Target, a VRR-NUC domain-containing protein: MTRMSESELREYRRRHPHLFPEPPAPAPAPAPSAGLPASATNGYASEADFQDAVVRALVERGWTVWQMYRGSQRGGSVWATKGIPDLFAFRAPGLLLWLELKQPGNRPSPAQLERHEELRRAGLPITVAWTLEQVLLAARALSLLVPDEVSP

Starting design, a 70-residue minibinder: QFYYFNFKNPELFEAVSKFVRALEENPGDEGRVRSPLDDVVDVADDDDEGLVIFLIFLYNVVLRRRRRRQ

Computed backbone of the complex, before any changes:
Amino acid sequence: MTRMSESELREYRRRHPHLFPEPPAPAPAPAPSAGLPASATNGYASEADFQDAVVRALVERGWTVWQMYRGSQRGGSVWATKGIPDLFAFRAPGLLLWLELKQPGNRPSPAQLERHEELRRAGLPITVAWTLEQVLLAARALSLLVPDEVSP
Amino acid sequence: QFYYFNFKNPELFEAVSKFVRALEENPGDEGRVRSPLDDVVDVADDDDEGLVIFLIFLYNVVLRRRRRRQ
């Protein structure tokens, strides 16, 4: 019901054919990620500090956040899937977002890229982010799907 | 494929940021929102197709919601 009309989508597709290719062939290569250069900063001394700030900011904005990996001293295995993104965030009514966080100069590993492709093919939201602002933009965009409500 | 938010270049991030802000501030004015959306499309490459489709979908969700309020 709240969809782009067929004519509006056709017009965009006609104008920008490079953005609307035929359905992808089997086994597409993972998309490369340019990221931020190592000379840039996101204001955090480590990826762990960046991740802590992201979690706090999302929780403050009404998201529940599960940290897939936390802690540097894990001796045992609690899960076996390599490359799972750092965070899984979600909120009512069924909004979700997977998050891969990187310090400037770093890129997702090959295993992480494979997981991102799997999520993308399934239509599940995945964000690769080097700054808090990038994370919050994705969250804000998704939150616009929910009607405004007065909050106490 | 619709919800891939890879902000791999600053120009894409800025264009998407302007679009989202326009929806947040004036969702009932199609002209005010359409220009930022065109800027996103101009910067986007093949890997950004899912993001573009999502933003078009988002635009329609917000626009239709605003028209119901009238």

The site combines a target strand (Ile126 to Val128) with a largely hydrophobic helix face (Leu137, Ala141, Leu142, Leu144 and Leu145) bordered by Arg140. The binder's N-terminal loop pairs with the strand, while its first and third helices cover the helix face. All structures and outcomes here reflect a model's prediction of the interface, and none comes from an experiment. Each variant carries one binder mutation and is compared with the parent sequence, the best design up to that point.

The first variant, p.Val20Lys, replaces a first-helix valine that rests against target Leu137, Arg140 and Ala141. Predicted affinity decreases sharply. The model cannot place this binder reliably, probably because a long, charged side chain suits neither the hydrophobic patch nor the nearby arginine.

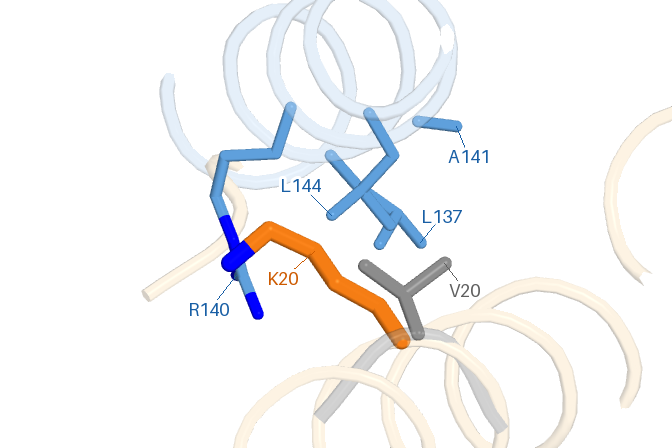
p.Val20Lys overlaid on the parent's pose near target Leu137, Arg140, Ala141 and Leu144, with the old side chain gray, the new one orange and target residues blue. Dashes in these pictures mark polar contacts in a single prediction; the description keeps to bonds found in a majority of the models.

One turn along, p.Leu23Lys alters a residue touching target Leu144. This variant is a far poorer predicted binder. Its placement is also uncertain, and the likely cost is the exchange of a nonpolar contact for a charge that needs water.

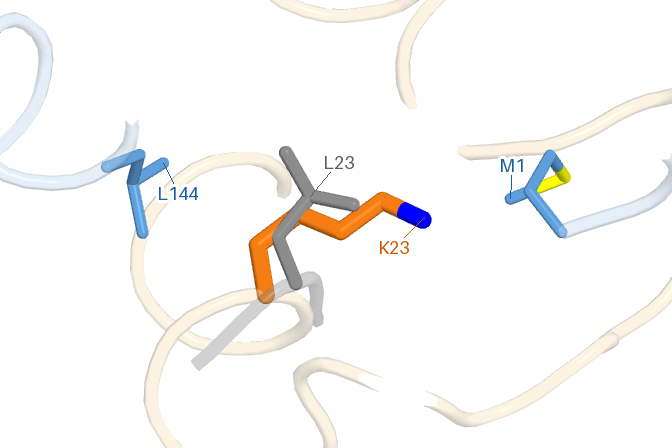
p.Leu23Lys near target Met1 and Leu144.

In the N-terminal loop, p.Phe2Gly removes a ring that has no consistent target partner. Predicted affinity is essentially unchanged, and the mutation is not kept. Gly2 only grazes target Gly123 and Leu124, suggesting that neither residue contributes much in this setting.

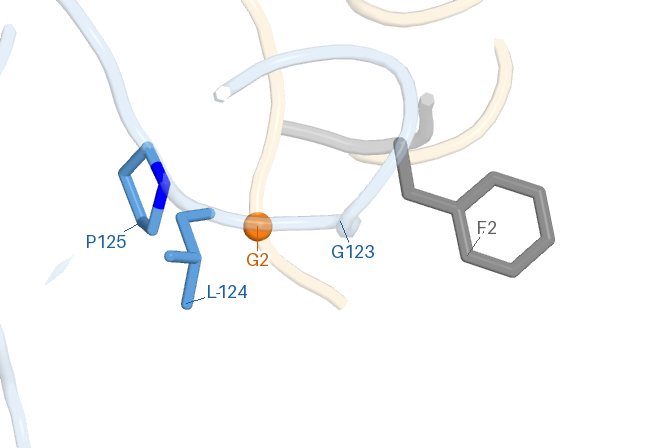
p.Phe2Gly near target Gly123, Leu124 and Pro125, with the parent overlaid on the new pose.

The mutation p.Glu24Val changes a first-helix glutamate that forms a salt bridge with target Arg140 and touches Leu144. It is predicted to impair binding. Val24 still reaches Leu144, but the bridge is gone and binder Val20 loses target Arg140 and Ala141. These losses apparently outweigh a new backbone hydrogen bond between binder Phe7 and target Val128.

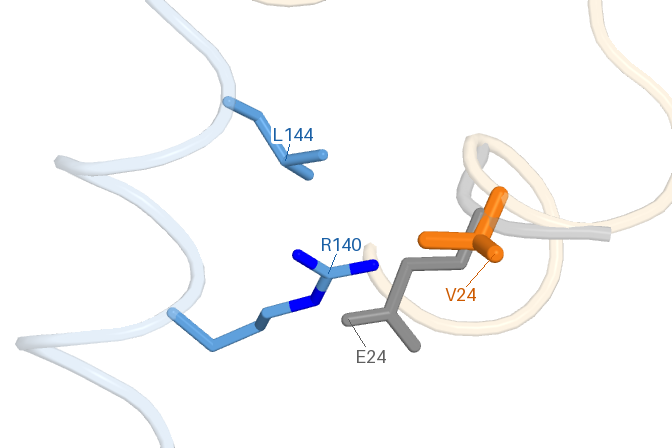
p.Glu24Val near target Arg140 and Leu144, with the parent overlaid on the new pose.

In the third helix, p.Leu58Phe replaces a leucine nestled among target Ala141, Leu144 and Leu145. Predicted affinity decreases steeply, and no dependable binding arrangement emerges. Phenylalanine is also hydrophobic, so the shape of its rigid ring is the probable obstacle.

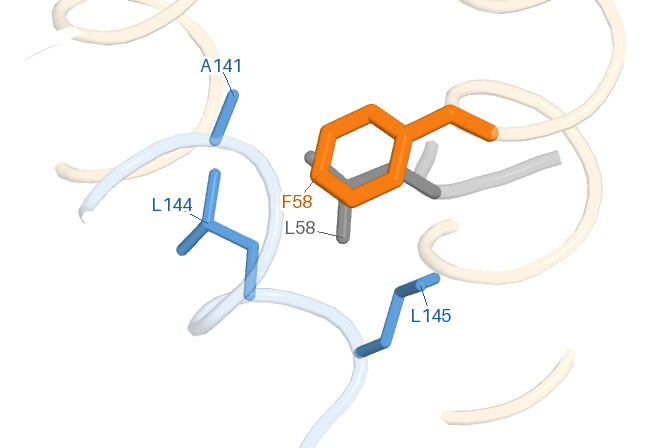
p.Leu58Phe near target Ala141, Leu144 and Leu145.

With p.Tyr3Pro, the change falls on a loop residue that touches target Pro125 and shares a backbone hydrogen bond with Ile126. The variant is a better predicted binder and becomes the parent sequence. Pro3 preserves both interactions, and binder Tyr4 gains contact with target Val128. Proline may hold the backbone in a shape suited to strand pairing.

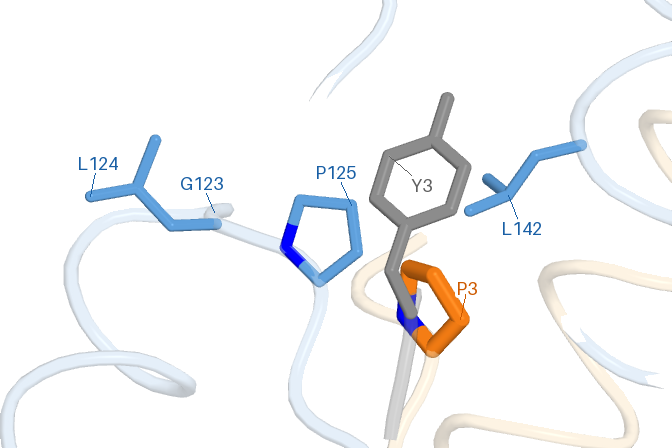
p.Tyr3Pro near target Gly123, Leu124, Pro125 and Leu142.

The mutation p.Asp45Thr concerns a loop aspartate that only brushes target Leu19. Predicted affinity increases, and the mutation is carried forward. Thr45 has no lasting target contact, but binder Phe5 now meets target Leu97, and binder Asn6 and Lys8 meet target Trp130. The benefit seems indirect, and the contacts do not reveal how it arises.

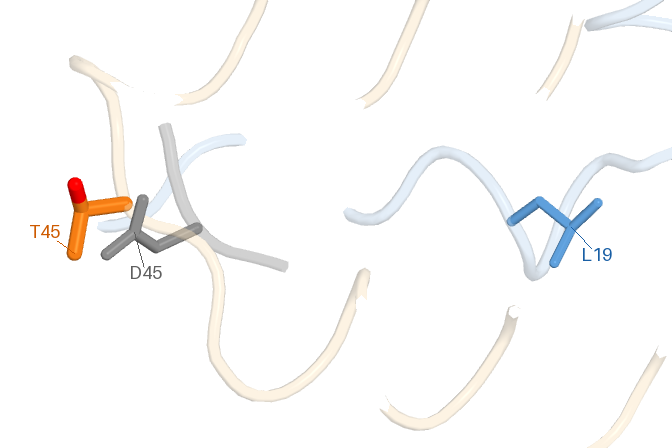
p.Asp45Thr near target Leu19.

In p.Leu63Thr, a third-helix residue with no regular target contact becomes smaller and more polar. Predicted binding stays about level, so the parent sequence stands. Thr63 likewise lies off the interface, which probably explains the tolerance, while binder Phe2 trades target Leu145 for Gly123.

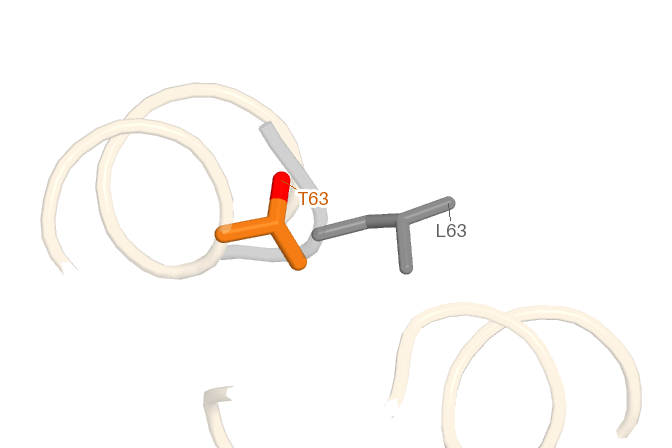
p.Leu63Thr, with no target residue close enough to be drawn.

Next door, p.Val62Leu lengthens a side chain that just reaches target Leu144. The variant is a comparable predicted binder and is set aside. Leu62 sits more fully against Leu144 and binder Arg65 gains a hydrogen bond to the target Val146 backbone, but binder Phe57 loses target Thr2. These changes may cancel.

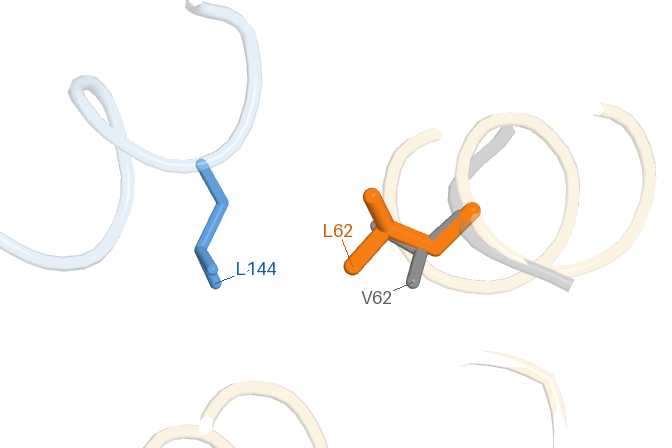
p.Val62Leu near target Leu144.

The mutation p.Tyr4His replaces a loop tyrosine that hydrogen-bonds to target His116 and lies against it, Arg120, Ile126 and Val128. Predicted affinity hardly moves, and tyrosine stays. His4 retains only Ile126 and Val128, while binder Arg65 again bonds to the target Val146 backbone. Covering the strand may be the more important role at position 4.

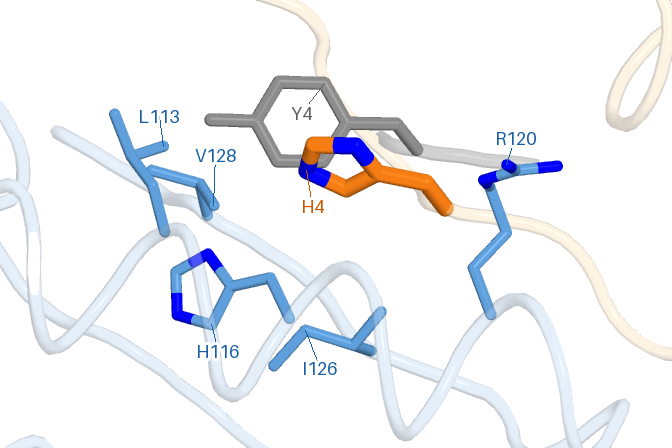
p.Tyr4His near target Leu113, His116, Arg120, Ile126 and Val128.

In the first helix, p.Val16Met alters a residue resting on target Leu137. The result is a poorer predicted binder. Met16 still touches Leu137, but binder Asn6 loses target Trp130 and binder Phe57 loses target Thr2. The longer side chain may disturb how the binder settles onto the site.

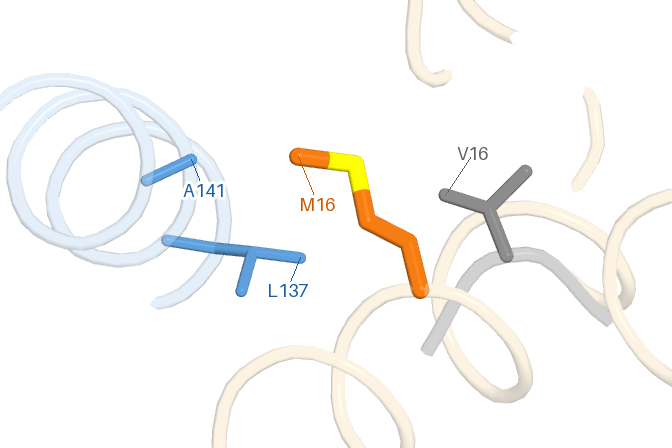
p.Val16Met near target Leu137 and Ala141.

The mutation p.Phe13Leu exchanges a first-helix ring that contacts target Glu133, Gln134 and Leu137. It is predicted to leave binding much the same and is not retained. Leu13 keeps Glu133 and Gln134 but not Leu137. Elsewhere, binder Asn6 and Phe54 lose target Trp130 and Ala141, respectively, and binder Arg65 bonds to the target Val146 backbone. An aromatic ring seems optional here.

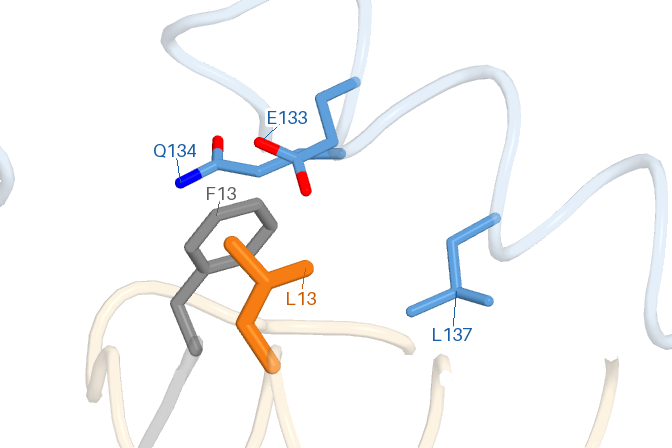
p.Phe13Leu near target Glu133, Gln134 and Leu137.

The mutation p.Phe2Gly is now applied to the parent sequence containing Pro3 and Thr45, where Phe2 touches target Pro125, Leu142 and Leu145 and shares a backbone hydrogen bond with Gly123. It is predicted to improve binding and is carried forward. Gly2 instead bonds to the target Arg120 backbone, and the backbones of binder Phe5 and Asp47 gain hydrogen bonds to target Thr127 and Arg120, respectively. Glycine may let the loop lie closer to the target. As the same mutation was neutral earlier, the benefit appears to depend on Pro3, Thr45 or both.

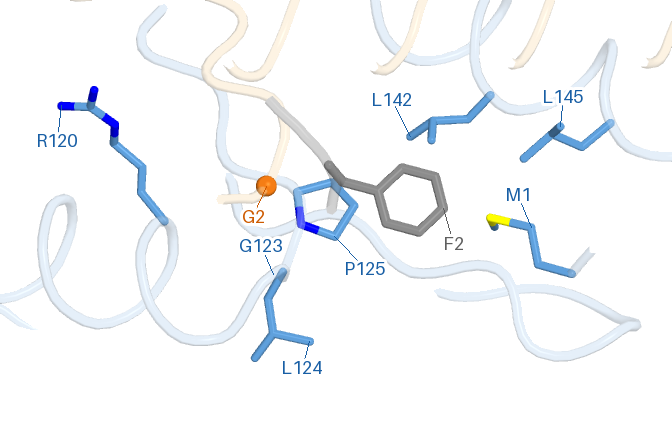
p.Phe2Gly near target Arg120, Gly123, Pro125, Leu142 and Leu145.

With p.Leu58His, the leucine among target Ala141, Leu144 and Leu145 is replaced by a polar ring. Predicted affinity decreases. The binder shifts, and His58 keeps only Leu145. Binder Phe5 gains target Ala141 but loses its bond to Thr127, while binder Glu24 and Ile56 part from target Leu144 and Tyr12, respectively. Taken with the phenylalanine variant, this suggests that the spot suits a branched aliphatic side chain better than a ring.

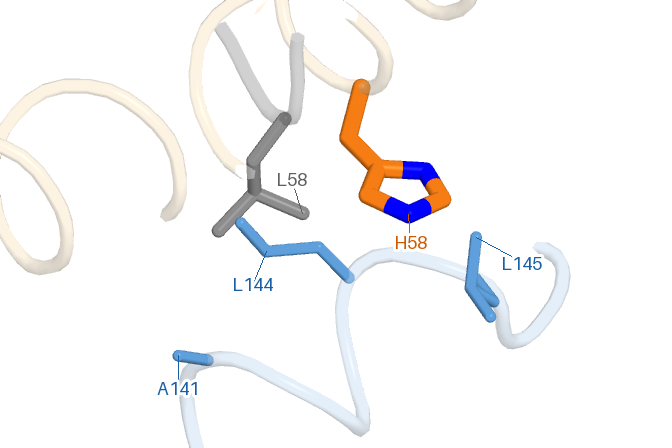
p.Leu58His near target Ala141, Leu144 and Leu145.

The mutation p.Val61Leu enlarges a third-helix residue touching target Leu145. No appreciable change in affinity is predicted, so valine remains. Leu61 keeps that contact, binder Phe5 swaps target Leu97 for Ala141, and binder Asp47 loses its bond to target Arg120. Either aliphatic residue seems able to cover Leu145.

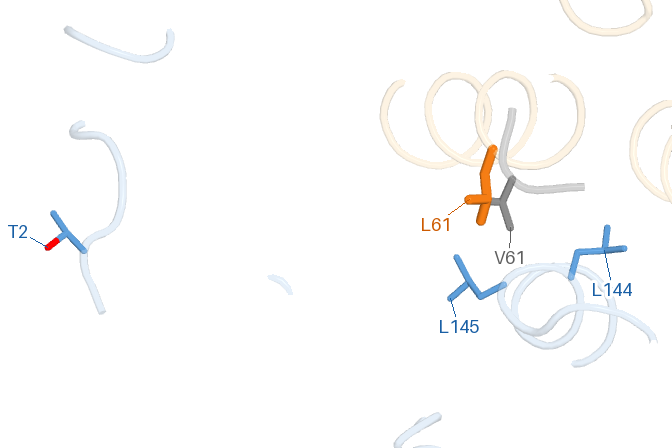
p.Val61Leu near target Thr2, Leu144 and Leu145.

In the first helix, p.Ser17Ala removes the hydroxyl from a residue now only skirting target Leu137 and Arg140. The variant is a similar predicted binder and is not adopted. Ala17 rests against Leu137, a contact probably too small to matter.

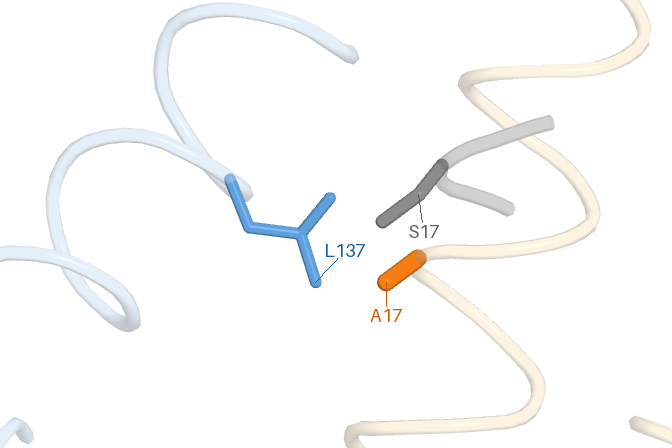
p.Ser17Ala near target Leu137.

The mutation p.Arg21Asp reverses the charge of a first-helix residue in marginal contact with target Arg140. Predicted affinity holds roughly steady, and the parent sequence is kept. Asp21 forms a salt bridge with Arg140, and binder Ala44 meets target Leu19. The bridge may add little because binder Glu24 already pairs with that arginine.

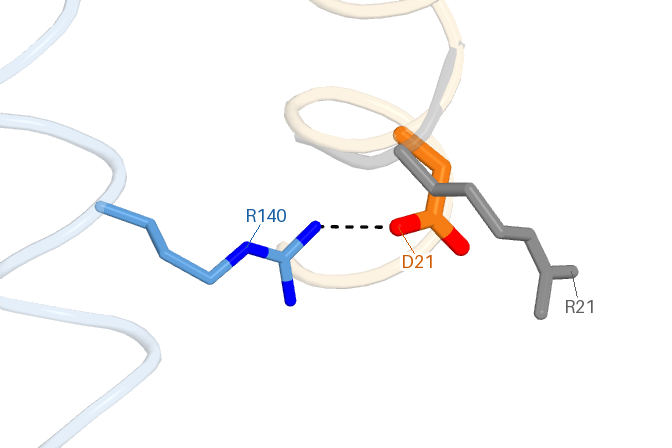
p.Arg21Asp near target Arg140.

The best design combines p.Phe2Gly, p.Tyr3Pro and p.Asp45Thr. It is a far better predicted binder than the starting design, and its interface is modelled with confidence.

Final design: QGPYFNFKNPELFEAVSKFVRALEENPGDEGRVRSPLDDVVDVATDDDEGLVIFLIFLYNVVLRRRRRRQ

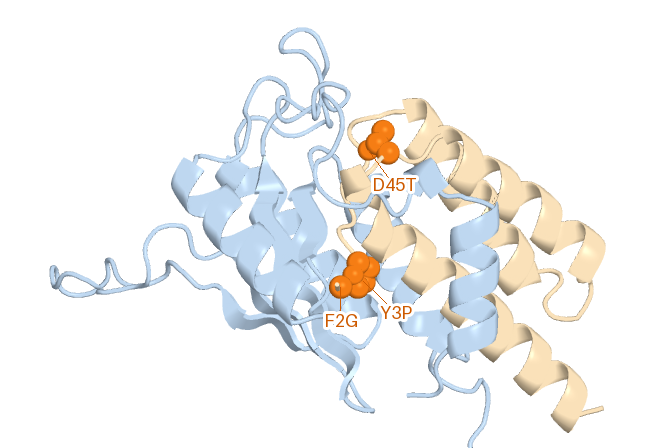
The final complex, with the target pale blue, the binder pale orange and the side chains that differ from the start as orange spheres.

For this target, the predictions favor an N-terminal loop whose backbone pairs with target Ile126 to Val128. Proline suits binder position 3, and glycine suits position 2 once Pro3 and Thr45 are present. Position 4 accepts tyrosine or histidine over the strand, and position 45 does better with threonine than aspartate. Binder Phe5, Phe7 and Phe54 supply aromatic contacts, although no variant tests them.

On the target's helix face, the predictions favor aliphatic binder residues: valine at 16 and 20, leucine at 23 and 58, and valine or leucine at 61. Glutamate at 24 provides the preferred partner for target Arg140. Binder positions 13, 17, 21, 62 and 63 tolerate the substitutions tried, and extra contacts there bring no clear predicted gain. The changes to avoid, by these predictions, are lysine at 20 or 23, phenylalanine or histidine at 58, methionine at 16, and giving up the salt bridge at 24.